# Side-chain swaps in a nanobody against a DUF4440 protein

The target is a DUF4440 domain-containing protein from Actinomycetes: MADSDELLALEHDGWQALCRGTGAAHYGRLMTDDGLMVLAHGLVLDRAAVVASLDQAPPWDTYQIHDERLVEGVPGATALVYTARATRAGERPFVALMSSLYVRRDGELRLALYQQTPIPGDTDQGAGTHTRRCSFLPAR

The starting nanobody, our first lead, is: QLQLVESGGGLVQAGGSMRLSCAASRNIPLLYMGWHRQAPGKQRELVAKIFLKKIDYADSVKGRFTISRDNTKNTVYLQMNSLKVEDTAVYYCAAARPGYSEWYWGQGTQVTVSS

In silico complex, binder last:
């Protein structure tokens, strides 16, 4: 059974890969063969499409994860739901509720479904924010 | 803000050809560029799209229309051959970028096919 700390560590690994520009390789290994990403604008990408999209995506400069909660499904399937905020110089922040469903395949946790639910507008200017930061990554 | 500018519309006789162009105002990655159309009194419908590397067409235009893309200019084209009166519509360019929720739409260009 995956626990909250284990899934949160996987989500941080993924966001750090997106900051380093290595997201294509990361999600190409992490996603199941039939895995899907459901993106905030409604496009749905299979694993090959995720790899192709991330090969062309500019890296994020910063990210934050907060308000994580675990959703336990049937045995062998567990989701982490959280709020993400990501920034890139010269652009507005990306803010979304994230749902990442993990399954165990051959003893390894693999990402079967990754869904973004957009949150309209920016967050307030940090007042009252209870953000848990893991690390800053250098700008690329 | 990303803007899409269509060009190339106008009046054409049935059986004729026309080429539409759509240029993005910024050279940023776009995971979707496509053409949609709306005839009077009808809902907007997909005509042709390039989604990452995959090209798809509506059944009604297959074999007559060709979509292509110049990634160095972030420009998408629609070559329309063997035009029919039923192809009369306002044609809209659409695009989406990775990591954001917005769709970008052009203002539309009128294509009118006369019998």
């Amino acid at each position: 059974m995956a626990d909250s700390d284990e899934l949160l560590a996987l989500e941080h690994d993924g966001w750090q890969a997106l900051c380093r520009g290595t997201g294509a390789a990361h999600y190409g290994r992490l996603m199941t063969d039939d895995g899907l990403m459901v993106l905030a604008h409604g496009l749905v990408l299979d694993r090959a499409a995720v790899v192709a999209s991330l090969d062309q995506a500019p890296p994020w400069d910063t990210y934050q994860i907060h308000d994580e909660r675990l959703v336990e499904g049937v045995p062998g399937a567990t989701a982490l739901v959280y709020t993400a905020r990501a920034t890139r110089a010269g652009e507005r922040p990306f803010v979304a509720l994230m749902s990442s469903l993990y399954v165990r395949r051959d003893g390894e946790l693999r990402l079967a479904l990754y869904q973004q639910t957009p949150i309209p507008g920016d967050t307030d200017q940090g007042a009252g924010t209870h953000t848990r930061r893991c690390s800053f990554l250098p700008a690329r | 803000q990303l803007q899409l500018v269509e060009s190339g519309g106008g009046l054409v006789q049935a059986g004729g050809s026309m080429r539409l162009s759509c240029a993005a105002s910024r050279n940023i990655p776009l995971l979707y560029m496509g053409w949609h159309r709306q005839a009077p009194g009808k809902q907007r419908e997909l005509v042709a799209k390039i989604f990452l590397k995959k090209i798809d067409y509506a059944d009604s235009v297959k074999g007559r229309f060709t979509i292509s893309r110049d990634n160095t200019k972030n420009t998408v084209y629609l070559q329309m051959n063997s035009l029919k009166v039923e192809d009369t519509a306002v044609y809209y360019c659409a695009a989406a970028r990775p990591g954001y929720s917005e769709w970008y739409w052009g203002q539309g260009t009128q294509v009118t096919v006369s019998s």

The site includes target L43 and L45 on a strand, helical A49, S53 and Q56, and loop residues such as H41, R88 and E91. The nanobody meets it with all three binding loops, CDR1 to CDR3. Numbering is sequential along each chain and follows no antibody scheme. All structures and binding outcomes here are computed rather than measured.

1. Is predicted binding gained or reduced with P29K+E102D? Result: Greatly reduced. In the current lead, P29 in CDR1 rests against target Q56, and E102 in CDR3 forms a salt bridge with target R92. Lysine gives up proline's rigidity, and aspartate shortens the acid's reach. Either could matter, but the mutant has no reliable pose to inspect.

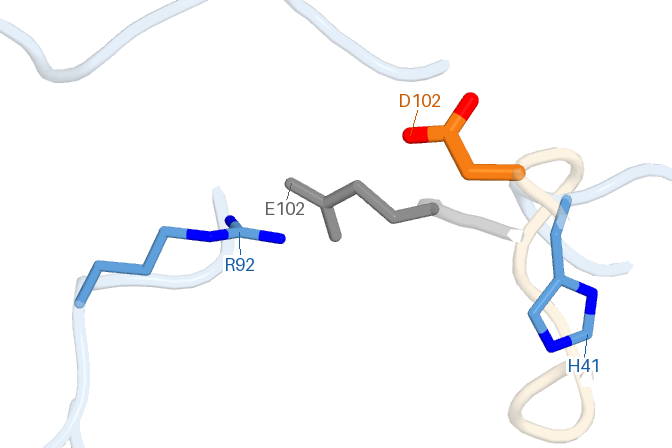
E102D overlaid on the earlier pose near target H41 and R92, with the old side chain gray, the new one orange and target residues blue. Here and below, any dashes link polar atoms that lie close in one sampled model; some don't hold up in repeat predictions, and the text doesn't count them.

2. Would you say Y32A+A96G pushes the modelled affinity up or down? Result: Far down. Binder Y32 in CDR1 lies against target L43, and A96 in CDR3 against target H41. Both swaps remove packing surface, and glycine may also loosen the loop, which could explain why the mutant cannot be placed with confidence.

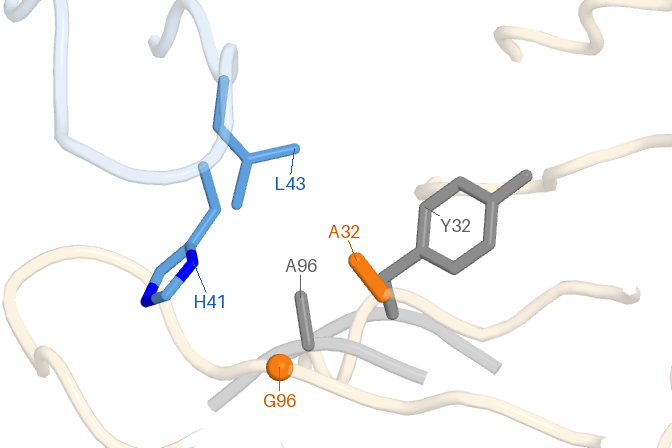
A96G and Y32A, with target H41 and L43.

3. Should we expect L52K+G99Y to boost binding? Result: No, expect a steep decline. Binder L52 in CDR2 sits on target A49 and S53, while G99 in CDR3 only grazes target W60 and F94. The mutant's placement is uncertain, but lysine brings charge to a packing position, and tyrosine may not fit where glycine does.

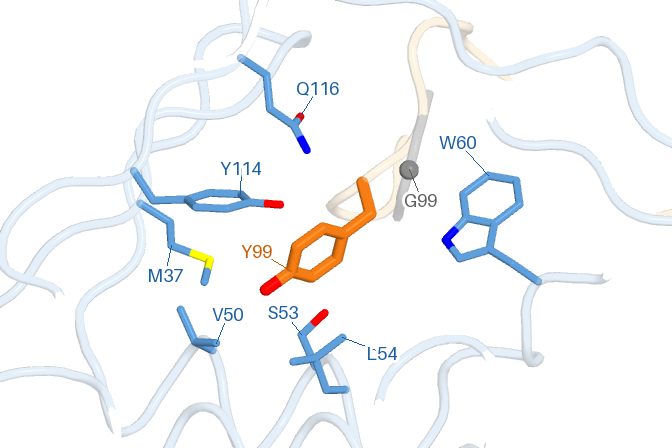
G99Y, with target residues including S53, L54 and W60.

4. Is Y100W+S101M predicted to hold onto the target as well as the current lead? Result: No, it holds on less well. In CDR3, Y100 contacts target W60 and R92 and hydrogen-bonds to the R92 backbone, while binder S101 meets target A40 and P118. Both swaps add bulk, and tryptophan lacks tyrosine's hydroxyl. No dependable pose emerges, and we cannot separate their effects.

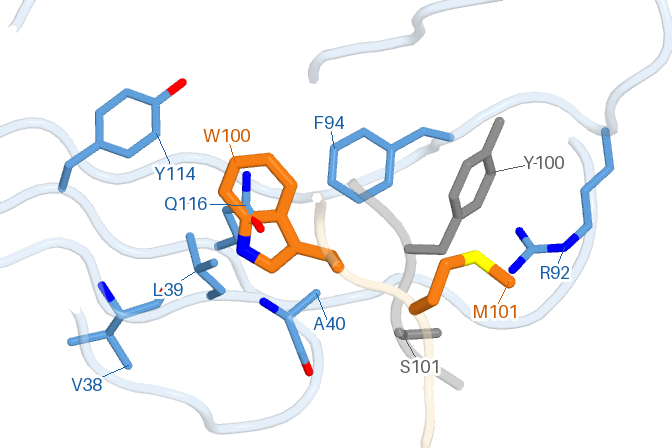
Y100W+S101M overlaid on the earlier pose, near target A40, R92 and F94.

5. Does L31S+Y100E+S101N retain, exceed or fall short of the current lead's computed binding? Result: It falls far short. Binder L31 in CDR1 makes a hydrophobic contact with target L43, which serine would probably weaken. Glutamate removes the ring lying against target W60, and asparagine puts a larger polar group near target A40. The new contacts remain unresolved.

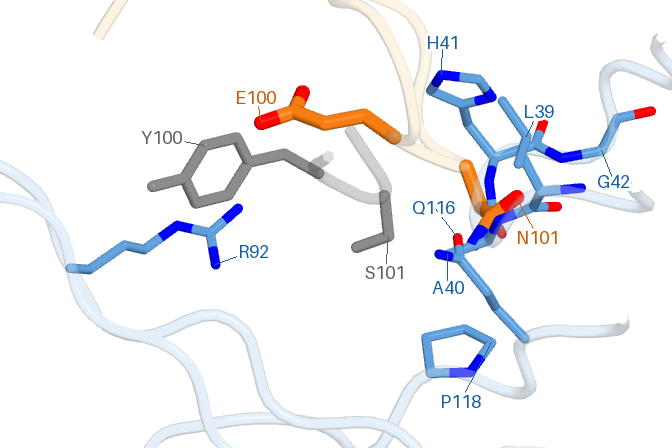
Y100E and S101N overlaid on the earlier pose, near target A40, R92 and P118.

6. Consider F51L+S101M. Does it raise, lower or preserve predicted binding? Result: It raises it greatly, and this mutant becomes the current lead. In CDR2, F51 touches target L43 and L45, whereas the smaller leucine keeps only L45. Binder M101 keeps serine's contact with target A40 and trades P118 for L39, H41, F94 and Q116.

The pose also shifts. Binder P98 settles against target S53 and Q56, binder L52 moves from target S53 to A52, and binder A96 and R97 lose their packing and backbone hydrogen bond, respectively, to target H41. The gain may come from this reseating. S101M also appears in mutant 4, so it does not help in every combination.

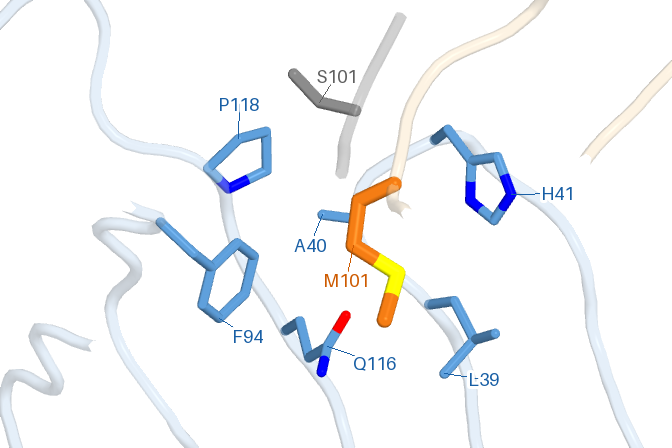
S101M, with target L39, A40, H41, F94, Q116 and P118.

7. Is modelled binding gained or reduced with L52F+K54N? Result: Neither; it is about the same, and the current lead stays. In CDR2, F52 keeps leucine's contacts with target A49 and A52 and adds A48. N54 brushes target D46, where lysine has no steady partner. Binder E102 regains its salt bridge to target R92, and binder L51 replaces L31 against target L43. Extra contacts need not mean a better design.

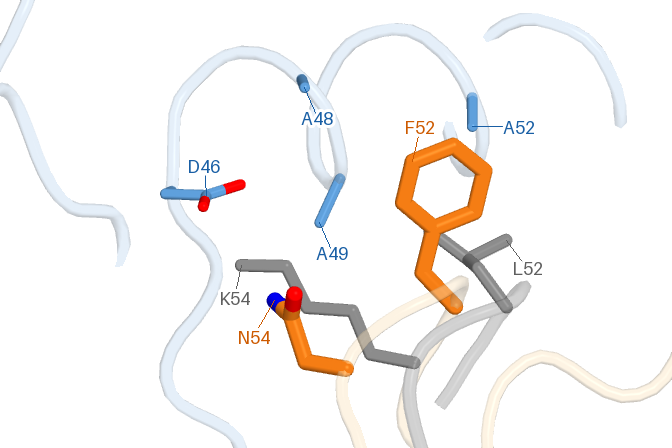
L52F+K54N, with target D46, A48, A49 and A52.

8. Which way do you think P29Q+Y100Q pushes the predicted affinity? Result: Sharply down. Binder P29 still rests on target Q56, while Y100 now lies against target P58 and E91 and hydrogen-bonds to E91. Glutamine can form hydrogen bonds but supplies neither a rigid backbone nor an aromatic face, perhaps why no convincing pose appears.

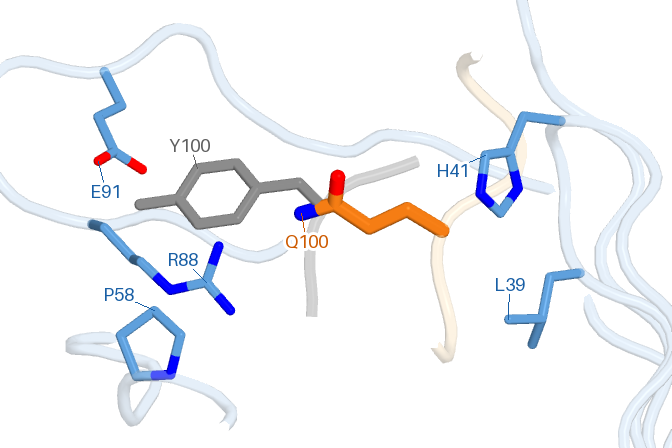
Y100Q overlaid on the earlier pose, near target P58, R88 and E91.

9. Should we expect a boost in binding from P29L+L31M? Result: No, expect a large decline. In the current lead, P29 meets target Q56, and L31 meets target L43, L45 and S53. Both replacements are nonpolar, yet the mutant has no trustworthy placement. This suggests that CDR1 needs a particular shape or stiffness beyond hydrophobicity.

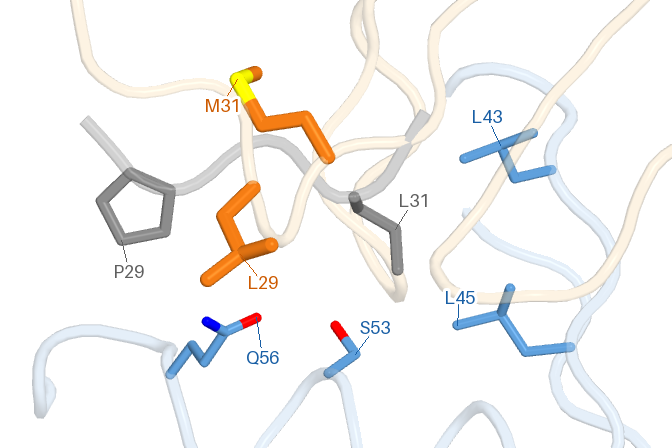
P29L+L31M overlaid on the earlier pose, near target L43, L45, S53 and Q56.

10. Is Y32L+G99L+M101Q expected to hold the target as well as before? Result: No, far less well. Binder Y32 covers target L43, the G99 backbone hydrogen-bonds to target R88, and M101 reaches target L39 and F94. Losing the ring, crowding the glycine position or making residue 101 more polar could each hurt. The pose is too uncertain to tell us which.

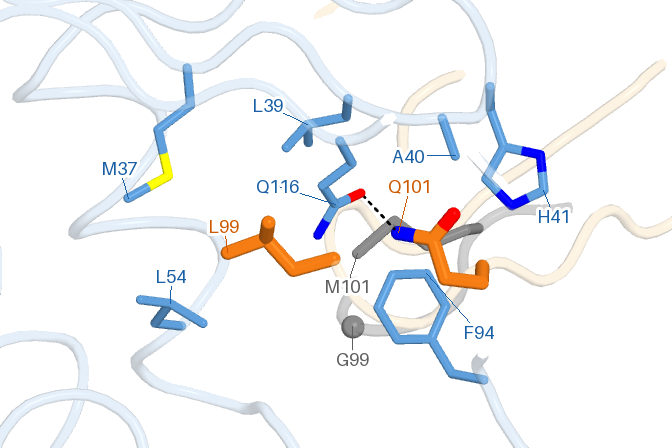
M101Q and G99L, with target residues including L39, H41, L54 and F94.

11. Decide whether Y32L+P98D retains, exceeds or falls short of the current lead's predicted binding. Result: It falls far short. The ring against target L43 is removed again. In CDR3, P98 fits against target S53, Q56 and A57, where aspartate might bury a charge without a partner. That is an inference, since the mutant's own contacts cannot be assigned.

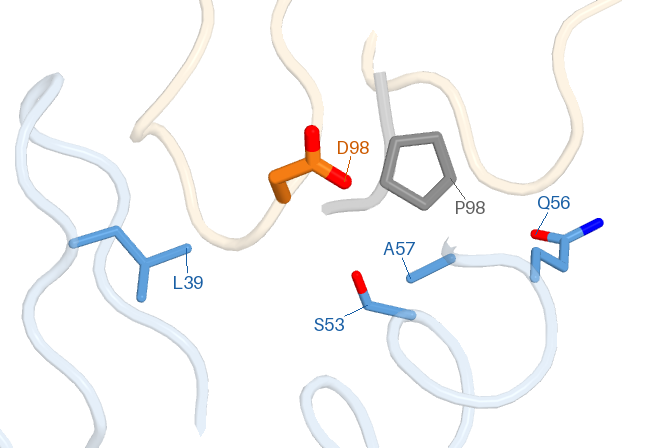
P98D overlaid on the earlier pose, near target L39, S53, Q56 and A57.

12. Consider A96L+R97L+M101P. Does it raise, lower or preserve computed binding? Result: It lowers it. Binder L96 presses on target H41 and L43, which alanine hardly reaches, and position 97 has no steady contact before or after. P101 keeps only target F94 of methionine's partners. Elsewhere, binder L31, Y32 and L51 lose target S53, L43 and L45, respectively. Proline may constrain CDR3 awkwardly, though no swap is tested alone.

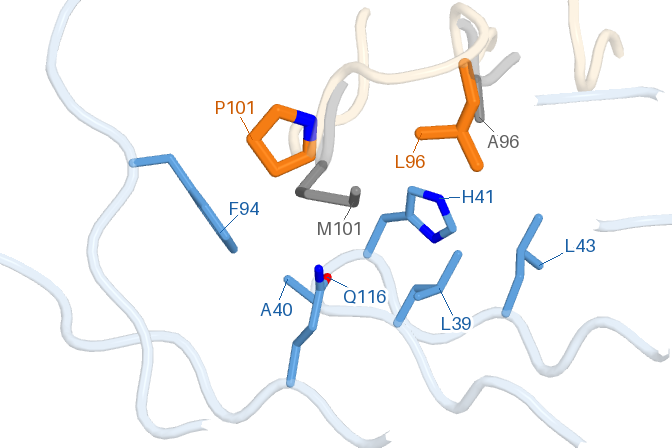
M101P and A96L, with target residues including H41, L43 and F94.

13. Is predicted binding gained or reduced with I28V+A96L+M101S? Result: Gained, and this mutant becomes the current lead. Binder L96 again fills out against target H41 and L43, while position 28 in CDR1 has no steady contact either way. The restored S101 keeps only target F94. Binder L31 and Y32 lose their packing on target L43, and L31 also eases off target S53.

The contacts at 96 and 101 match those of mutant 12, so they do not explain the opposite outcome. Serine's freer backbone, the retained R97 or an indirect effect of V28 may contribute.

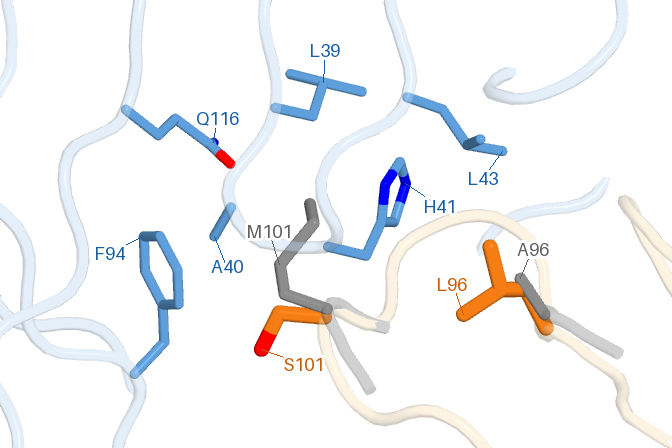
M101S and A96L, with target residues including H41, L43 and F94.

14. In your view, does L31A+S101D move the modelled affinity up or down? Result: Far down. Binder L31 only skims target H41, L45 and S53, and alanine has no steady contact. D101 touches target F94 as serine does, while binder Y32 and L52 regain target L43 and S53, respectively. Contacts alone do not explain the drop. A charge beside the F94 ring may be costly, or L31 may support its own loop.

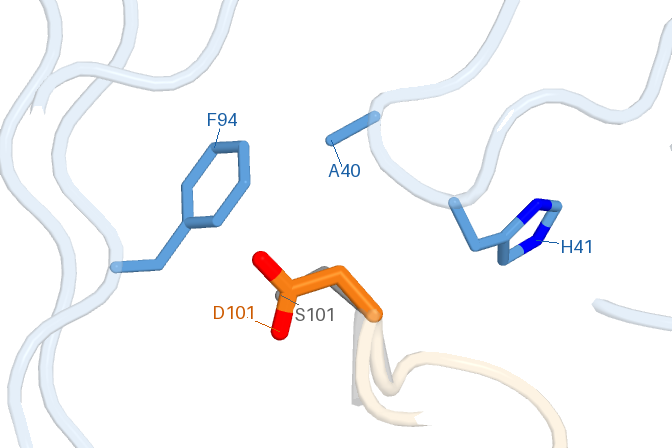
S101D, with target A40, H41 and F94.

15. Is L31F+Y100F+W103E predicted to hold on as well as the current lead? Result: No, much less well. In CDR3, W103 lies against target H41 and L43 and donates a hydrogen bond to the H41 backbone, roles that glutamate is ill suited to fill. Y100F removes the hydroxyl available to target E91, and L31F adds bulk at a glancing contact. With no settled pose, all three remain suspects.

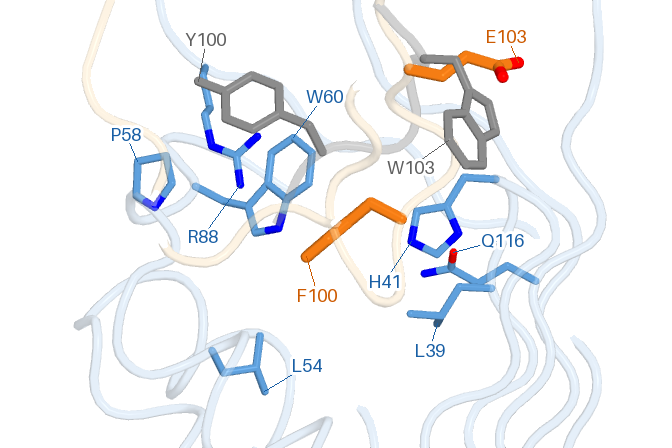
Y100F and W103E overlaid on the earlier pose, near target H41, P58 and R88.

The best design overall is mutant 13, which differs from the start by I28V+F51L+A96L and is predicted to bind far better: QLQLVESGGGLVQAGGSMRLSCAASRNVPLLYMGWHRQAPGKQRELVAKILLKKIDYADSVKGRFTISRDNTKNTVYLQMNSLKVEDTAVYYCAALRPGYSEWYWGQGTQVTVSS

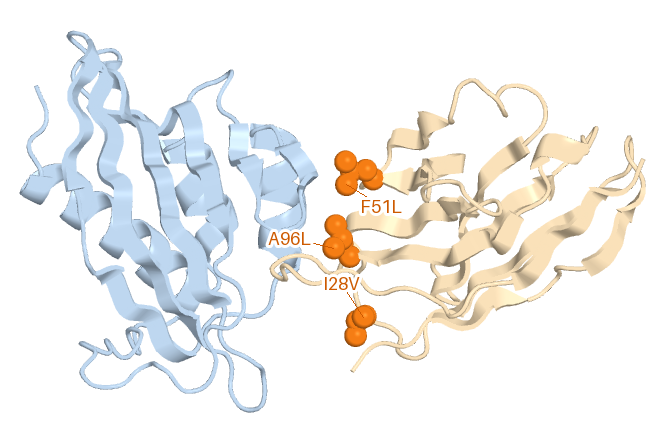
The final complex, with the target pale blue, the binder pale orange and side chains that differ from the start as orange spheres.

What does this target want from a binder? The predictions favor an interface carried mainly by CDR3. Large nonpolar side chains, L96 and W103, cover target H41 and L43. Binder P98 fits against target S53, Q56 and A57, G99 offers its backbone to target R88, and Y100 both packs against target P58 and hydrogen-bonds to target E91. From the other loops, P29 and L52 rest on the target's helical residues, and phenylalanine also appears tolerated at 52. Both improved leads carry leucine at 51, with methionine or serine at 101 beside target F94.

The predictions disfavor mutants that put charge at packing positions, enlarge G99, or replace P29, L31, Y32 or Y100. Because every mutant combines swaps, these preferences are inferred from combinations and are not established residue by residue.